# A helical minibinder against a Rhabditida C2 domain protein

The target was a C2 domain-containing protein from Rhabditida, and the sequence used may be just one domain of it. The site covered a stretch of β-strands and their adjoining loops, contacted by the first two helices of a 93-residue minibinder.

Target sequence: MDRNGKSDPYVKLSILPERKQKFETKIIRNTLNPVYNETFLFAIPFNELQSKSLLMVVFDYDRLSKDDKMGQIVVPLDSIDFGQTTDLDRALCRPERDDDKDCRLGDICFSTRYRPATGTITLTIMEARNLKKMDVGGSSGRQLKILD

Starting binder sequence: DKEYQEGYQEFAEVLAKPTEKNQKTAAEGFIIVLNKMKVGADKGSLMANALSKLSKKVRKIFKKQVKKAYKKGKISKKMFNILMNVLKEAAAQ

The two are predicted to dock like this:
């Protein structure tokens, strides 16, 4: 059943390349502009930062079927500021070929800080905005049209 | 040390979150990092002070993760003993 063009978005978080330290935000129902304000802590020793990245994937929760991916972003861990919290606002992208990467899937607002003494990254997922709803036939707002 | 105190306090705040899955994941990662960085007993009282602010239920989750990490060989016996003493001190506060 359609939800008035809205989604139930949540964010899955993990550390690449191993896909370890997986976290999920809560699910915000019936919105394309979810507000989370949830904080997560990742444990990465200083000498491992340059080999790892933070993956954020926004999903549309569906109780009855597989959740649809709404967009993602990858943040290299060596780009995170030490000693202060940095607020970031970044476009969500489709994970595809680099020759026509689509990064118009909404925005995610988050903050980061790395503490070398404890080997920890504090990530706060504040909100996402203007998310694009995925329908059953894909993102083009259709049905499977008879194009064959 | 101020950086350790702030870091342990921040970890405790994250552990106070409502979802048990996220608590287990954060604890597991933190325990492994402490072992990789060879954190000694000299910072134990700062960690105990931070953990003492958590509920008994949340500290029990952390304790289970410490035992699990040791049983799986992810942390040394020395680190296991340090963390168990930290938890004992935190419970006494």
């Amino acid at each position: 059943m359609d939800r008035n063009g809205k989604s139930d978005p949540y964010v899955k978080l993990s550390i690449l390349p191993e896909r370890k330290q997986k976290f999920e935000t809560k699910i915000i129902r019936n919105t394309l502009n979810p507000v989370y304000n949830e904080t997560f802590l990742f444990a990465i020793p200083f000498n491992e930062l340059q080999s790892k990245s933070l993956l954020m994937v926004v999903f549309d929760y569906d109780r009855l079927s597989k959740d649809d991916k709404m967009g993602q972003i990858v943040v290299p861990l060596d780009s995170i500021d030490f000693g202060q919290t940095t607020d970031l606002d970044r476009a969500l992208c489709r994970p595809e070929r680099d020759d026509d990467k689509d990064c118009r899937l909404g925005d995610i607002c988050f903050s980061t800080r790395y503490r070398p003494a404890t080997g920890t990254i504090t990530l706060t997922i504040m909100e996402a905005r203007n998310l694009k709803k995925m329908d059953v036939g894909g993102s083009s707002g259709r049905q499977l049209k008879i194009l064959d | 040390d101020k950086e350790y105190q702030e870091g342990y306090q921040e970890f405790a705040e994250v552990l106070a979150k409502p979802t048990e899955k996220n608590q287990k994941t954060a604890a597991e990662g933190f325990i492994i990092v402490l072992n990789k960085m060879k954190v000694g007993a000299d910072k134990g009282s700062l960690m105990a002070n931070a953990l003492s602010k958590l509920s008994k239920k949340v500290r029990k989750i952390f304790k289970k993760q410490v035992k699990k990490a040791y049983k799986k060989g992810k942390i040394s016996k020395k680190m296991f003993n340090i963390l168990m003493n930290v938890l004992k001190e935190a419970a006494a506060q």

All structures were computed, and so was every verdict on whether a change strengthened, weakened or maintained binding. Each design was made from the running best and compared with it.

## Helix 1 at the Arg115 strand

The first design, E10H, underperformed the starting binder in silico. Binder Glu10 had formed a salt bridge with target Arg115 and had both hydrogen-bonded to and rested against target Thr122. A histidine ring may fit poorly between these polar side chains, but the variant could not be placed reliably enough to tell.

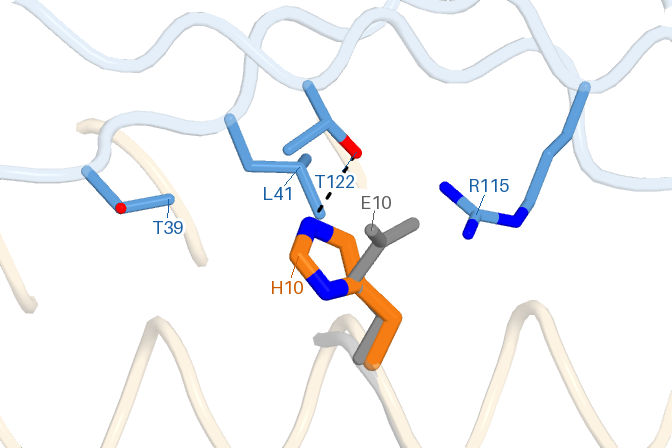
E10H near target Thr39, Leu41, Arg115 and Thr122, with the old side chain gray, the new one orange and target residues blue. Here and below, any dashes link polar atoms that lie close in one sampled model; the text goes by what most predictions agree on, which may be fewer bonds.

## The end of helix 2

K38G was predicted to boost binding greatly and became the running best. Neither lysine nor glycine made lasting contact with the target from this loop position, although binder Val14 gained packing against target Phe40. Glycine permits backbone angles that other residues disfavor and may have eased the turn out of helix 2; the contacts alone did not explain the gain.

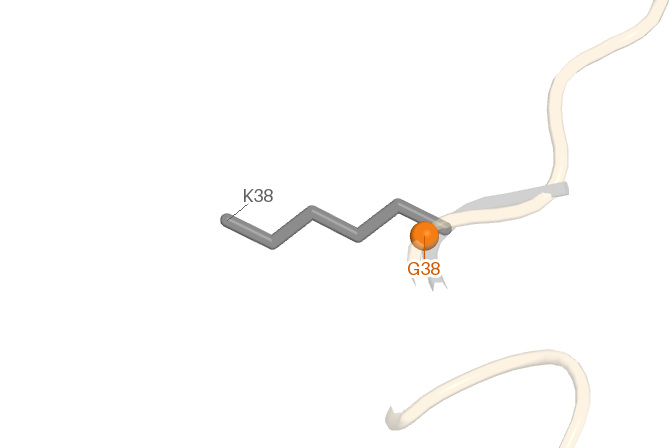
K38G, with no target residue near enough to draw.

Next door, M37L scored far below the running best. Binder Met37 had lain against target Thr118 and Gly119, whereas the leucine variant had no dependable binding pose. Leucine is shorter and branched, but without a pose the cause of the drop remained unclear.

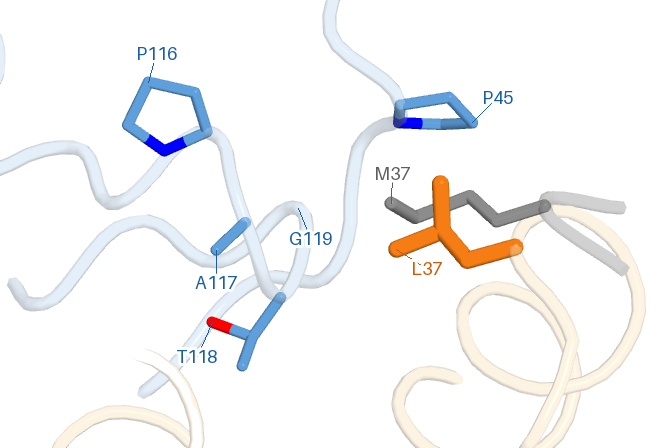
M37L, overlaid on the earlier design's pose, beside target Pro45 and the Pro116–Gly119 segment.

M37R was also a much poorer predicted binder. The arginine hydrogen-bonded to the backbone of target Pro116 and Ala117 and still touched Thr118, but no longer packed against Gly119. Binder Val14 also lost target Phe40, and binder Lys36 lost target Pro45. The new hydrogen bonds probably did not repay the cost of putting a charge where a nonpolar side chain had sat.

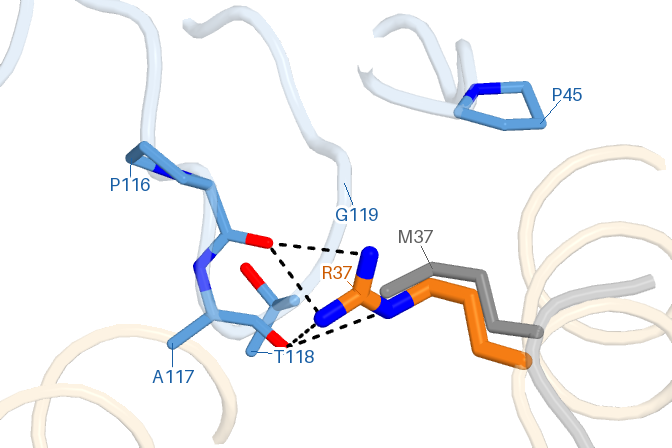
M37R beside target Pro45, Pro116, Ala117, Thr118 and Gly119.

## The loop between helices 1 and 2

P18Q outperformed the running best by a wide margin in silico and replaced it, with Gly38 retained. Binder Pro18 had made no consistent contact, while glutamine hydrogen-bonded to the backbone of target Thr39. An amide side chain suits the exposed backbone of a strand, and removing proline may also have freed the loop.

The predicted gain came despite losses elsewhere. Binder Glu10 stopped packing against target Thr122, binder Val14 left target Phe40, and binder Lys21 lost a salt bridge to target Glu24. Every later design carried K38G and, unless that position was changed again, P18Q.

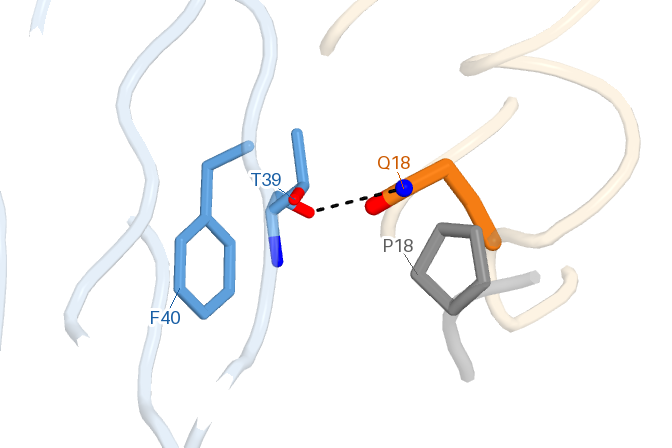
P18Q next to target Thr39 and Phe40.

## Along helix 2

M37L, tried again on this new background, scored level with the running best and was not kept. Binder Met37 now lay against target Pro45 and Thr118, and leucine held only Thr118. Meanwhile, packing returned between binder Glu10 and target Thr122, and between binder Val14 and target Phe40. The same change had been very costly before P18Q, which suggested that the improved loop made the complex less dependent on methionine.

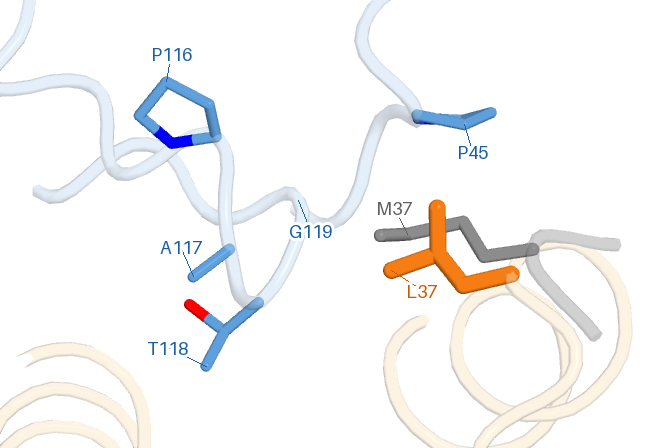
M37L on the Gln18 background, with target Pro45 and Pro116 through Gly119.

T25V left predicted binding essentially unchanged, so threonine stayed. Both side chains sat against target Gln21 and Phe23. Valine has nearly the shape of threonine, with a methyl in place of the hydroxyl, so shape seemed to matter more here than polarity.

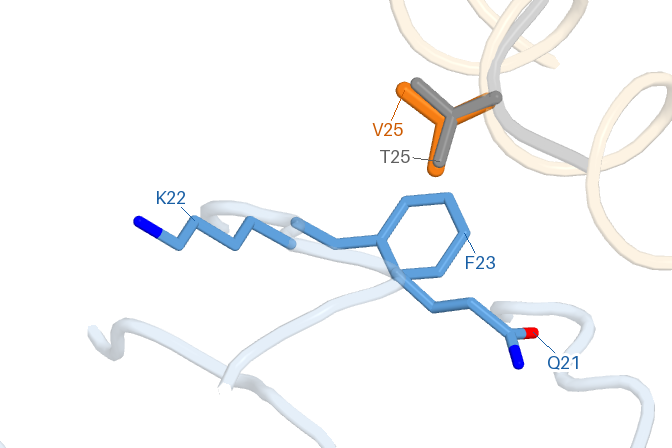
T25V facing target Gln21, Lys22 and Phe23.

## Helix 1 and the adjoining loop

L15F was neither superior nor inferior by the score, and was set aside. Binder Leu15 and its replacement both packed against target Leu41. This hydrophobic spot apparently had room for a ring, but the extra bulk found no new partner.

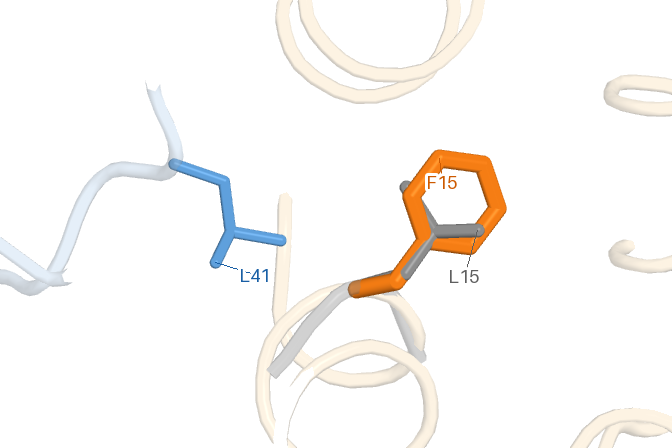
L15F beside target Leu41.

E6Y performed about as well as the running best in silico and was not adopted. The salt bridge from binder Glu6 to target Arg115 gave way to a glancing tyrosine contact, while binder Glu10 and Val14 regained packing against target Thr122 and Phe40, respectively. The bridge seemed dispensable, perhaps because Glu10 also paired with Arg115.

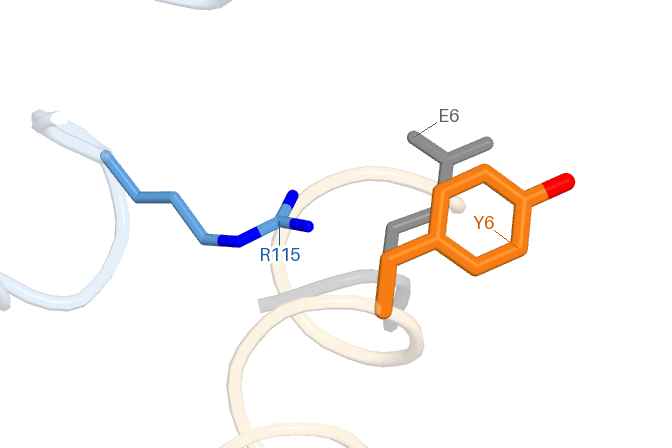
E6Y near target Arg115.

With Y8F, predicted binding held steady, and tyrosine was retained. Either ring rested against target Thr118, implying that the aromatic surface made the contact and the hydroxyl added little.

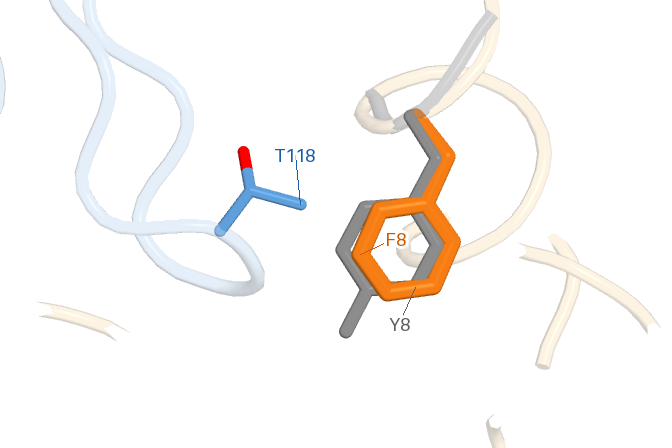
Y8F alongside target Thr118.

T19S scored on a par with the running best and went no further. Neither threonine nor serine engaged the target steadily from this binder loop position, so removing a methyl group probably had little to disturb.

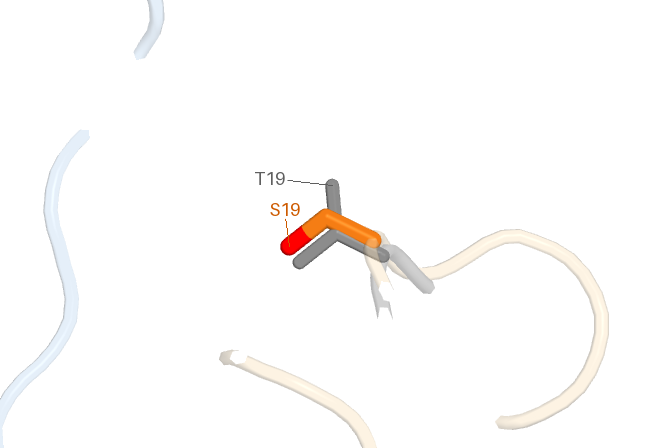
T19S, with no target residue within drawing range.

E10Q was a comparable predicted binder and was not carried forward. Glutamine still lay against target Arg115 but lacked glutamate's salt bridge to it and hydrogen bond to target Thr122. Binder Glu6 lost its own bridge to Arg115, while binder Val14 regained target Phe40. Negative charge at position 10 therefore appeared unnecessary on this background.

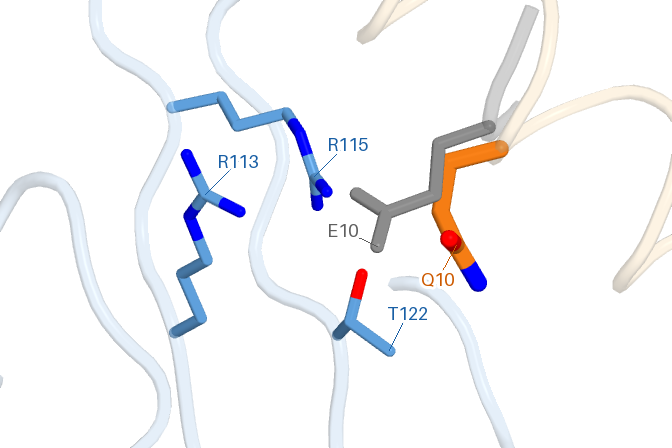
E10Q among target Arg113, Arg115 and Thr122.

E3Q made no appreciable difference in silico, and glutamate remained. Binder Glu3 had only grazed target Arg115 and Ala117, and glutamine brushed Ala117 and Thr118 just as lightly. At the rim of the interface, the charge seemed to count for little.

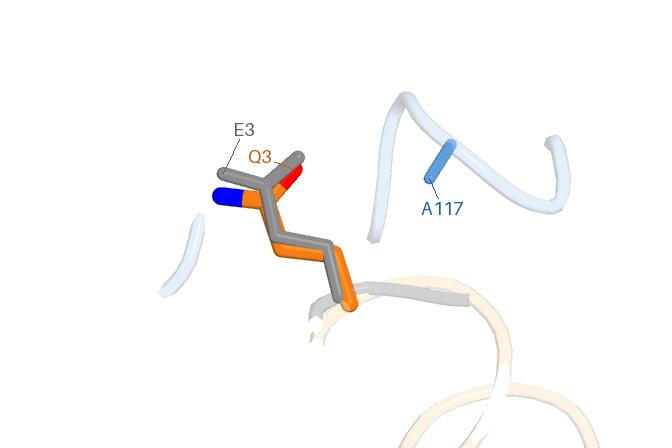
E3Q near target Ala117.

E10D roughly matched the running best by the score and did not displace it. The shorter aspartate kept both the packing and the salt bridge with target Arg115 but lost the hydrogen bond to target Thr122; binder Val14 again picked up target Phe40. Together with E10Q, this suggested that the hydrogen bond was expendable. Histidine had been tried only on the starting binder, so its poorer result could reflect either its ring or that background.

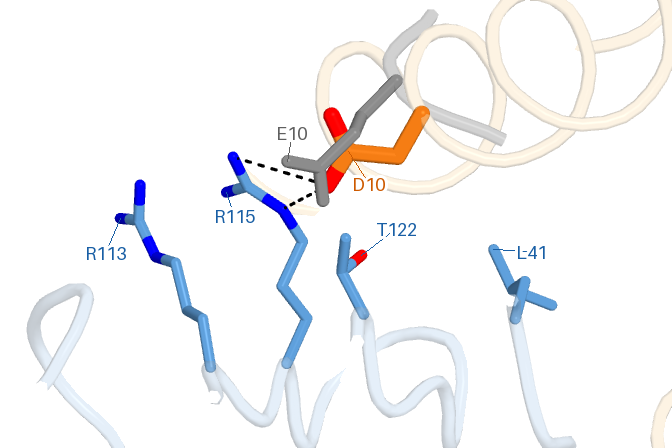
E10D with target Leu41, Arg113, Arg115 and Thr122.

Q18R was predicted to diminish binding and was dropped. Arginine exchanged glutamine's hydrogen bond to the backbone of target Thr39 for a salt bridge with target Glu38. Renewed packing of binder Glu10 against target Thr122 and binder Val14 against target Phe40 did not compensate. An exposed salt bridge competes with water and may have anchored the loop less well. Both proline and arginine lacked the backbone bond, and both scored below glutamine.

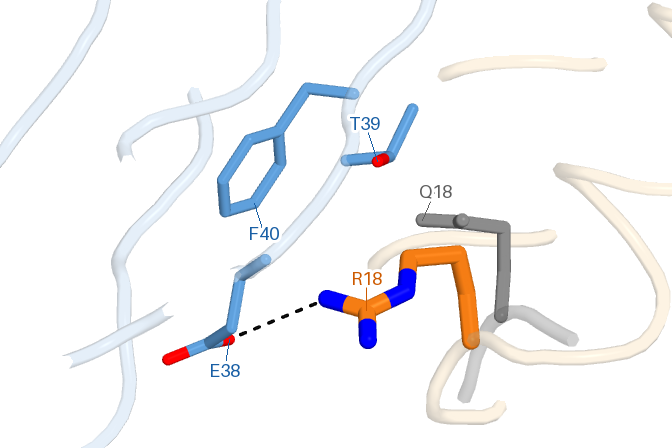
Q18R by target Glu38, Thr39 and Phe40.

## The complex as a whole

The best design overall carried K38G and P18Q. It scored far above the starting binder, and its interface was predicted with confidence.

Final binder sequence: DKEYQEGYQEFAEVLAKQTEKNQKTAAEGFIIVLNKMGVGADKGSLMANALSKLSKKVRKIFKKQVKKAYKKGKISKKMFNILMNVLKEAAAQ

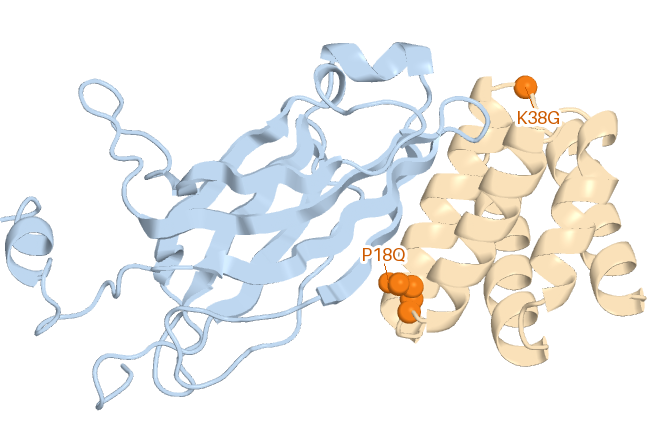
The final complex, with the target pale blue, the binder pale orange and the changed positions, P18Q and K38G, as orange spheres.

## What the target wants from a binder

The predictions favored a largely nonpolar binder face. Binder Phe11, Val14, Leu15 and Ala26 surrounded target Leu41, and binder Asn22 and Thr25 met target Phe23. Binder Phe30 covered target Thr120, binder Val33 spanned target Ala43 to Pro45, and binder Tyr4 and Tyr8 lay against target Ala117 and Thr118. Of these positions, only 8, 15 and 25 were varied, and each accepted a conservative replacement. Binder Lys36, also untested, paired with target Glu48.

The large predicted gains came from binder loops: glutamine at 18, bonding to the backbone of target Thr39, and glycine at 38, which made no steady contact. At binder position 37, methionine was the safest choice, with leucine tolerated only once Gln18 was present. Opposite target Arg115, binder position 10 accepted glutamate, aspartate or glutamine, and position 6 did not need an acid.

The predictions disfavored arginine at binder positions 18 and 37, proline at 18, lysine at 38 and, at least in the starting binder, histidine at 10. Both arginines formed new polar contacts yet lowered predicted binding, so an added bond needed to be weighed against what it displaced.